# Side-chain edits to a minibinder against a DUF192 protein

## The starting design

The starting design is a 65-residue minibinder that sets a β-sheet and a helix against a DUF192 domain-containing protein from Thermodesulfobacteriota. All structures and changes in binding described here come from computation, not experiment.

Target: MVALARSAGGAGGQEVSEHGNPWVRVTVGKVAVQAEAVRTPERLYLGLSYRSELPEGRGMLFFMPAKQMQTFCMRGMRFPLDLIWISDGRVAGITPNVPPTFPGNLPSPASVTHVLEVPGGFAHQYGIKAGDRVRWQ

Starting binder: MDKEIKFEINGKILVVRLKDGKVYIELSDKDGSSKRMFVLSFSNVSLEEFEKIAERTKELLEKNL

Folding the sequences together gives this model.
Amino acid sequence: MVALARSAGGAGGQEVSEHGNPWVRVTVGKVAVQAEAVRTPERLYLGLSYRSELPEGRGMLFFMPAKQMQTFCMRGMRFPLDLIWISDGRVAGITPNVPPTFPGNLPSPASVTHVLEVPGGFAHQYGIKAGDRVRWQ
Amino acid sequence: MDKEIKFEINGKILVVRLKDGKVYIELSDKDGSSKRMFVLSFSNVSLEEFEKIAERTKELLEKNL
């Protein structure tokens, strides 16, 4: 799962995804995810909405404007997600395997600065849990 | 003080609001059936920044809906 192309050129350039988002490599515990980074209001709003898939090993790292309780939703989603809530370089909690049709709000379990969205089931598959270290580059 | 900009995009209504320096973004179907607002609280957003955010949001949705 962790295998992004390991070539020296794959992560070294400041390339953007086909959707216009910069890449970041996120490590959660011992698992690496090739994530798109989103920071601006419009990119945070759009997220992964309307995409047909999120391939294994891929994700999106949300850089929230402030450390606070955050509320996410599945509007416009077409596949299930794990929401990995991040504060102080660690997993603060996980909202696992949220179906794309979930109609409600998804509150964070604590004040957080970042959210990593990955394919639903990721955390269970790799044993990711609260307290695991998170870093990105 | 409060501002609101609306766009129609592919049969959906995008509403972007500025209230108390914060930006709120909502997309709904024209019949109102999917009005779920994704709330992003950005502090100290000027009117100029708000207008840019609204236009960029419109452009992104036009490409992605």

The interface centres on a short target helix, P41 to L46. From the binder's sheet, I25, F38 and L40 cover the target's P41, L44 and Y45. From its helix, I53, R56, L60, L61 and N64 meet the target's P41, E42, R43, Y45 and L46. Binder R36, F42 and L65 reach the surrounding loops. Each variant edits the incumbent, the best design so far, and is compared with it.

## F38->L/L60->E

Binder F38 lies against target L44 and Y45, and binder L60 against target E42, R43 and L46. With leucine and glutamate in their places, predicted affinity decreases sharply. L38 keeps both partners, while E60 forms a salt bridge with target R43 but loses L46. The new ion pair may not repay lost hydrophobic contact and a charge beside target E42, although the smaller residue at 38 could also contribute.

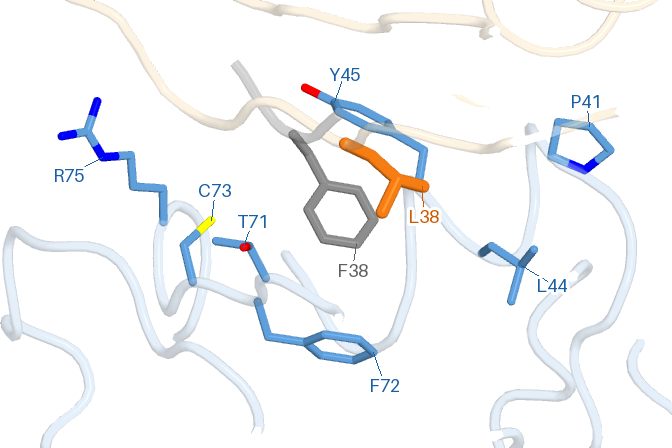
F38->L near target L44, Y45 and F72, with the old side chain gray, the new one orange and target residues blue. Dashes in these pictures mark polar contacts in a single prediction; only those that persist from model to model count as bonds in the text.

## I25->V/L27->N

Binder I25 touches target Y45, and L27 only grazes target Y45 and Y50. Changing them to valine and asparagine is predicted to weaken binding greatly. V25 still reaches Y45, and N27 hydrogen-bonds to it and touches target R75. Both edits remove hydrocarbon around the tyrosine, which may cost more than the hydrogen bond returns.

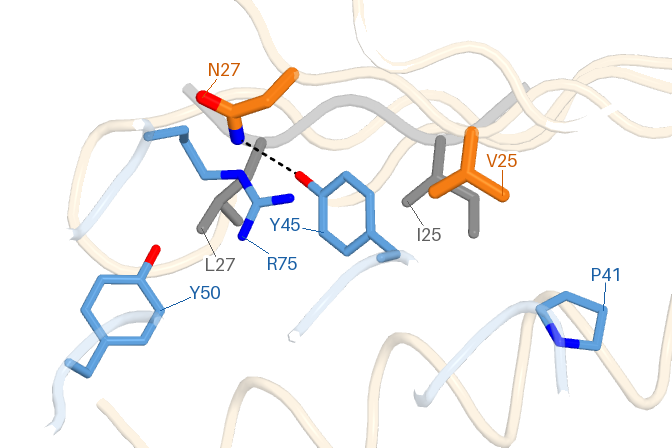
I25->V/L27->N with target P41, Y45, Y50 and R75.

## R36->K

Binder R36 rests against target R75 and hydrogen-bonds to the backbone of target P103. Lysine leaves predicted affinity essentially unchanged. K36 makes no lasting contact with the target, which suggests that the arginine's interactions bring little net benefit.

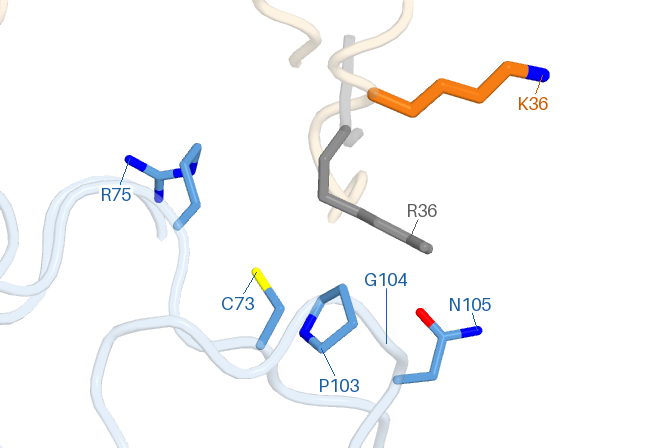
R36->K near target C73, R75 and P103.

## F38->I/R56->H

This variant places isoleucine at F38, the neighbour of target L44 and Y45, and histidine at R56, which lies along target E42. It is a poorer predicted binder. H56 hydrogen-bonds to E42, but I38 loses L44. A short, β-branched residue may fill this site less well, or E42 may prefer a positive partner; the pair cannot distinguish these explanations.

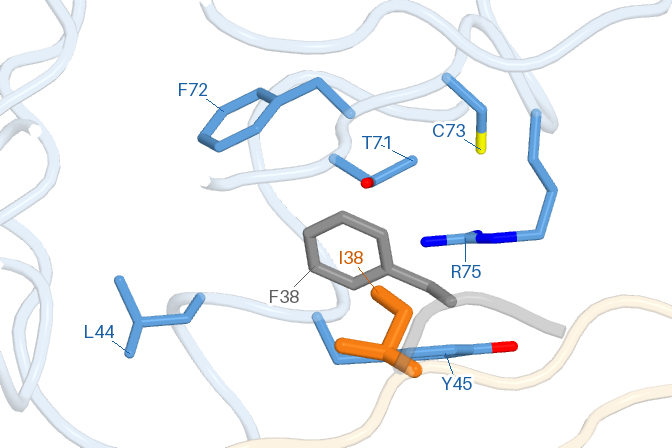
F38->I with target L44, Y45 and F72.

## R36->H

Histidine replaces binder R36, the contact for target R75 and P103. The edit is predicted to improve binding and is carried forward. H36 stays against R75 without the hydrogen bond to P103, and binder L40 gains target P65. A largely neutral ring plausibly suits the positive R75 better than arginine or lysine does.

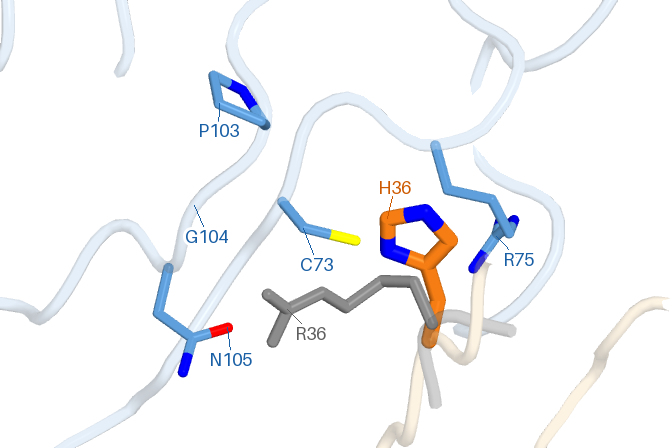
R36->H near target C73, R75 and P103.

## R56->K

Binder R56, beside target E42, becomes lysine. Predicted binding is about the same, so the incumbent stays. K56 keeps the contact, and either long, positive side chain appears adequate next to this glutamate.

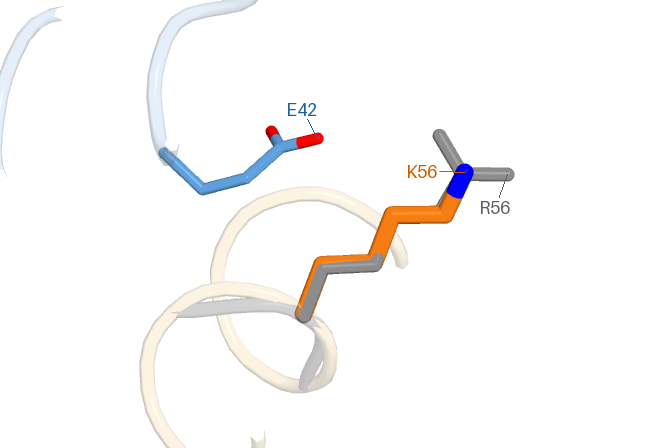
R56->K beside target E42.

## S41->V/N64->Y

Binder S41 hydrogen-bonds to target Q68, and N64 touches target L46 and, in this model, Y50. Valine and tyrosine together make no appreciable difference to predicted affinity, and neither is retained. V41 touches Q68 without the hydrogen bond, while Y64 keeps both neighbours and hydrogen-bonds to target H19. A loss and a gain may cancel, or both edits may be neutral.

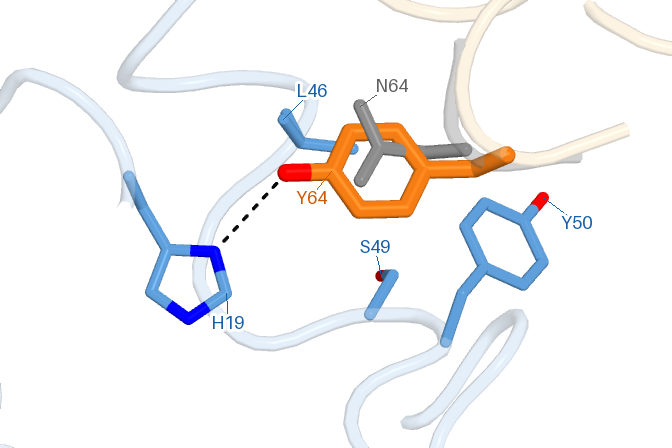
N64->Y among target H19, L46 and Y50.

## I53->M

Binder I53 sits against target P41. Methionine here is predicted to impair binding. M53 touches the same proline, so the contacts do not explain the loss, although the more rigid isoleucine may fit the ring better.

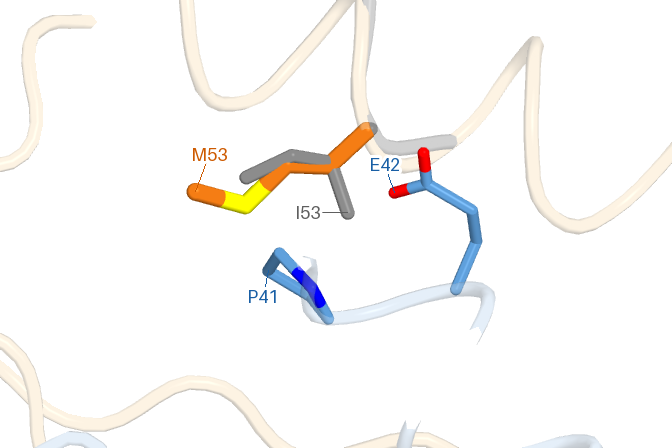
I53->M with target P41 and E42.

## L65->M

The binder's terminal L65, which touches target Y50, becomes methionine. Predicted affinity increases, and the variant becomes the incumbent. M65 keeps Y50, and binder F38 gains target F72. A flexible, sulfur-containing chain may settle more readily against the aromatic ring.

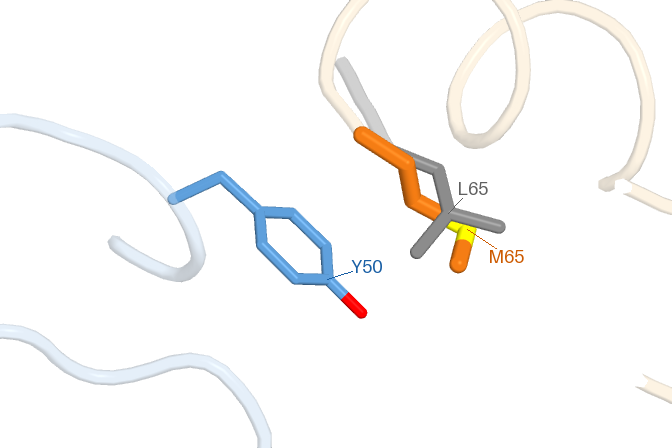
L65->M beside target Y50.

## R56->K/L60->Q

Lysine replaces R56 beside target E42, and glutamine replaces L60 against target E42, R43 and L46. The combination is predicted to weaken binding. Both new residues keep their partners. Because R56->K alone was neutral in an earlier incumbent, suspicion falls on Q60, whose polar amide probably suits L46 and the aliphatic parts of E42 and R43 poorly.

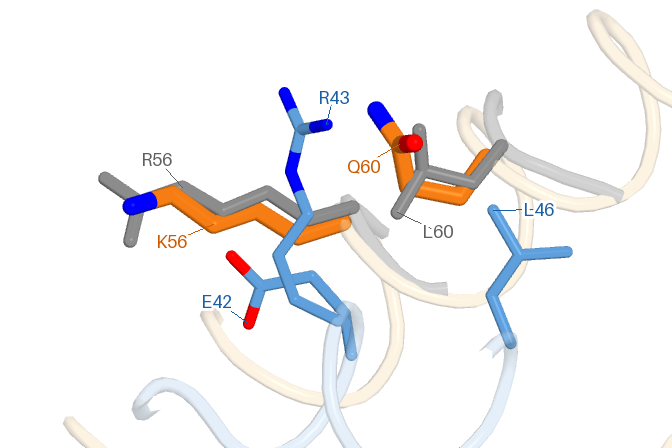
R56->K/L60->Q with target E42, R43 and L46.

## I25->R/L60->I

Binder I25, against target Y45, becomes arginine, and L60, across target E42, R43 and L46, becomes isoleucine. The result is a far poorer predicted binder. R25 hydrogen-bonds to the backbone of target P41 and I60 keeps the leucine's partners, but binder F38 loses target L44 and F72. A long, charged residue may disturb the hydrophobic core of the interface, though β-branching in the binder's helix could share the blame.

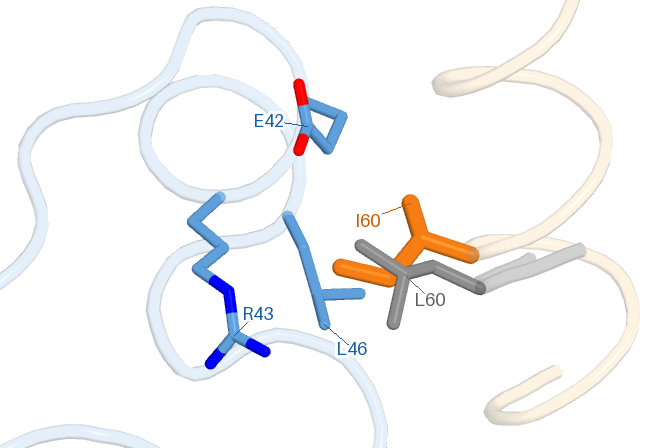
L60->I with target E42, R43 and L46.

## R56->H/N64->G

Binder R56 contacts target E42, and N64 contacts target L46. Histidine and glycine at these positions are predicted to impair binding severely. The model cannot place this binder reliably, so no new contacts can be assigned. Losing the charge at 56 and loosening the helix end with glycine are both possible causes.

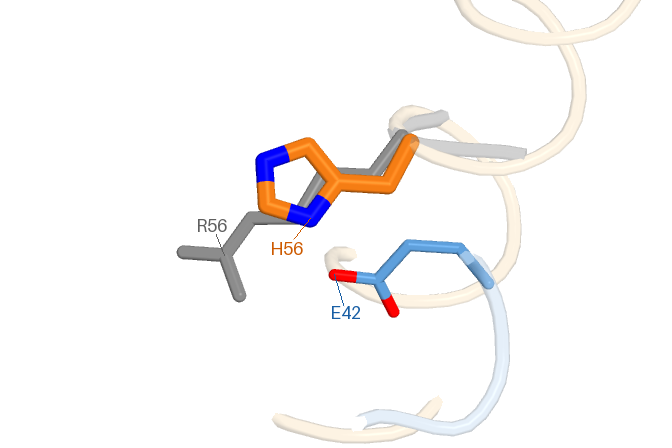
R56->H beside target E42, with the variant superimposed on the earlier design's pose.

## I53->A/L60->A

Alanine replaces both I53, against target P41, and L60, against target E42, R43 and L46. Predicted affinity decreases. A53 still reaches P41, but A60 only brushes L46, while binder T57 gains E42. The methyl groups probably leave too much of the target helix uncovered.

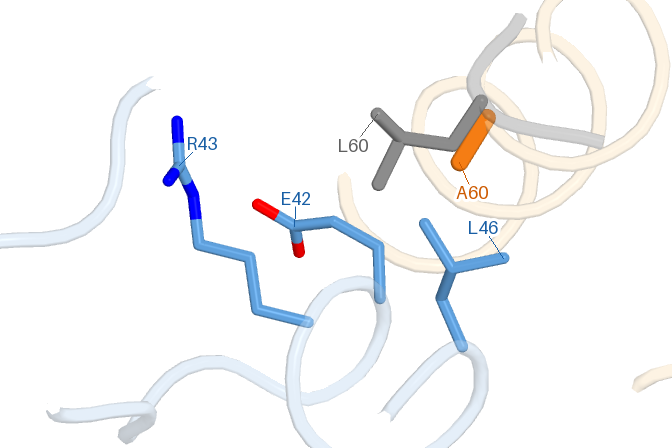
L60->A with target E42, R43 and L46.

## L60->Y

Tyrosine alone replaces binder L60 in its site among target E42, R43 and L46. The edit is predicted to weaken binding markedly. Y60 keeps those contacts and adds a hydrogen bond to R43, so lost contacts are not the explanation. The site seems to favor leucine's shape and nonpolar character over a bulky ring.

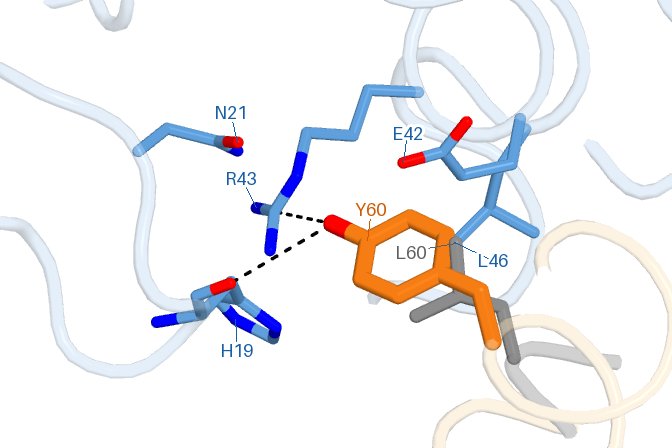
L60->Y near target H19, E42, R43 and L46.

## L27->K

Binder L27, in light contact with target Y45 and Y50, becomes lysine. This variant is a poorer predicted binder. K27 is just as peripheral, so the contacts offer little explanation. As with the asparagine variant, a polar group may be unwelcome here, or leucine may support the binder's own fold.

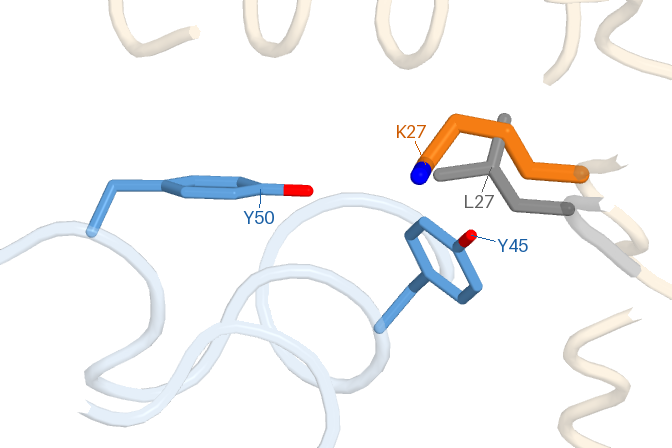
L27->K near target Y45 and Y50.

## R56->K/T57->K

Lysines replace binder R56, beside target E42, and T57, which skims target E42 and Y45. Predicted affinity decreases steeply, and the model finds no dependable binding arrangement. Since K56 was tolerated alone, K57 is the likelier cause, perhaps because it crowds the target helix.

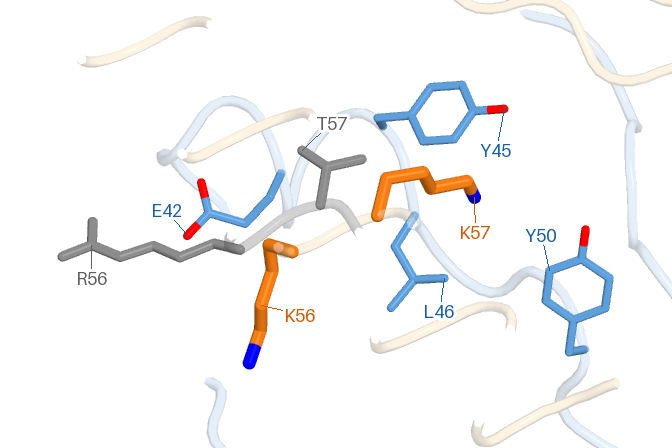
R56->K/T57->K with target E42, Y45, L46 and Y50.

## F38->M/N64->Y

Methionine replaces F38, which now touches target L44, Y45 and F72, and tyrosine replaces N64, next to target L46. The pair is predicted to strengthen binding, and both edits are kept. M38 holds L44 and Y45, while Y64 lies against target L46 and Y50 and hydrogen-bonds to H19. The backbone of binder H36 also gains a hydrogen bond to target Y45. Unbranched methionine may let the sheet settle as tyrosine extends the interface, but neither edit is tested alone.

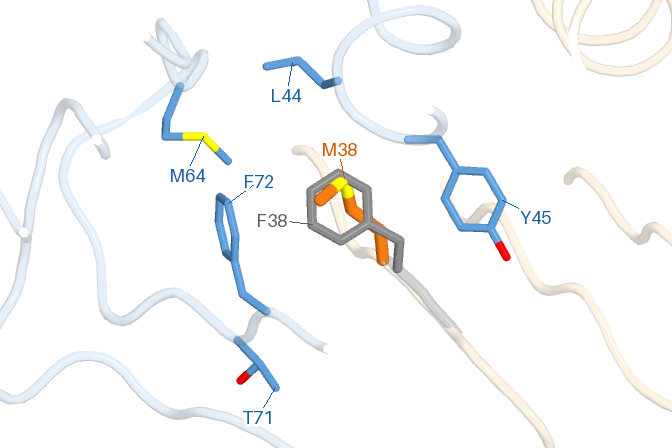
F38->M with target L44, Y45, M64 and F72.

## S34->N/F42->Y

Binder S34, which has no persistent target contact, becomes asparagine, and F42, against target P41 and P65, becomes tyrosine. Predicted affinity increases, making this the incumbent. N34 remains out of contact and Y42 keeps both prolines, so the contacts do not account for the gain. Aromatic rings generally stack well on proline, but either edit could be responsible.

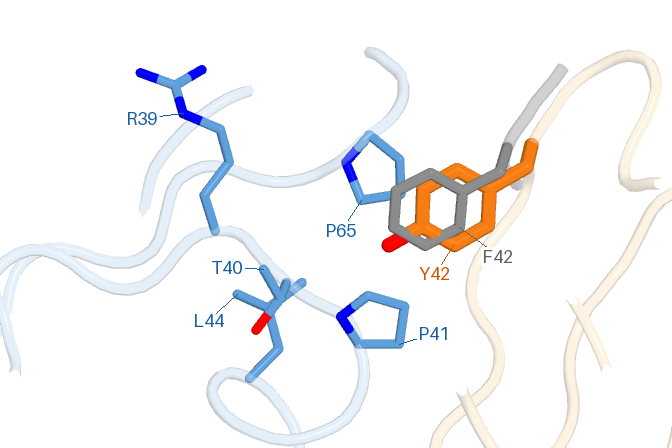
F42->Y near target R39, P41, L44 and P65.

## L61->W

Binder L61, a neighbour of target Y45, becomes tryptophan. The edit is predicted to impair binding and is not kept. W61 reaches target L46, Y50 and R75 as well as Y45. The bulky indole may strain the packing, so that wider contact does not mean a better fit.

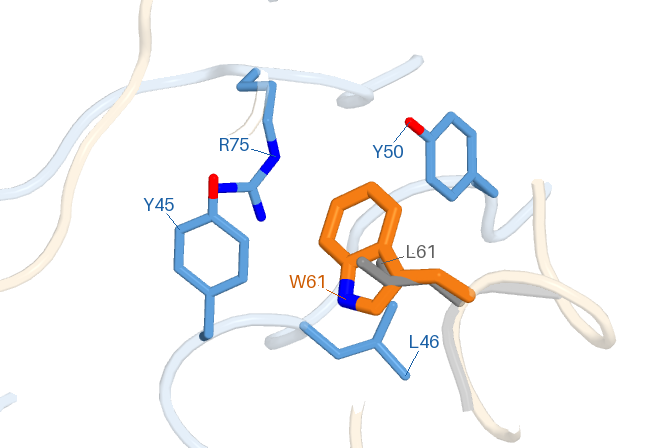
L61->W among target Y45, L46, Y50 and R75.

## The final design

The best design carries S34->N/R36->H/F38->M/F42->Y/N64->Y/L65->M. It is a far better predicted binder than the starting design, and its interface is modelled with confidence.

Final binder: MDKEIKFEINGKILVVRLKDGKVYIELSDKDGSNKHMMVLSYSNVSLEEFEKIAERTKELLEKYM

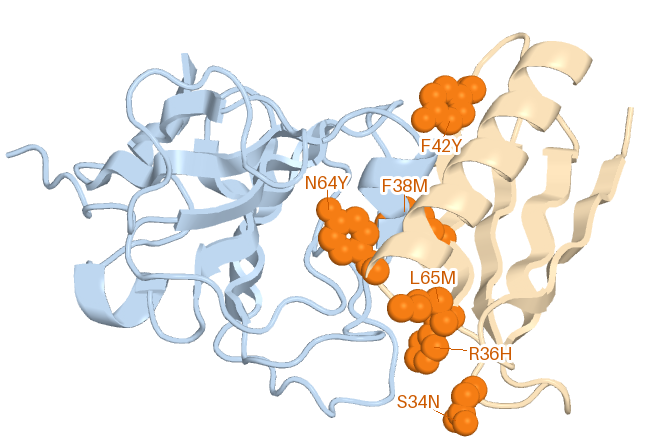
The final complex, with the target pale blue, the binder pale orange and side chains that differ from the start as orange spheres.

## What the target wants from a binder

The predictions favor a close-fitting, mostly nonpolar cover for the target's P41–L46 helix. Binder I25, L27, M38 and L61 surround target Y45, L40 and I53 meet target P41, and L60 spans target E42, R43 and L46. Leucine is preferred at 60, where every variant with a replacement has lower predicted affinity, though only tyrosine is tested alone.

Around this core, the predictions favor histidine at binder position 36 beside target R75, arginine or lysine at 56 beside target E42, and methionine at 65 against target Y50. Methionine at 38, tyrosine at 42 against target P41 and P65, and tyrosine at 64 reaching target H19 are supported only as members of paired edits.

The predictions argue against large rings at binder positions 60 and 61, methionine at 53 and lysine at 27. Less directly, they disfavor polar or charged residues at 25 and 60, lysine at 57, and trimming the core side chains. On this surface, an added hydrogen bond or salt bridge appears to be a poor exchange for hydrophobic fit.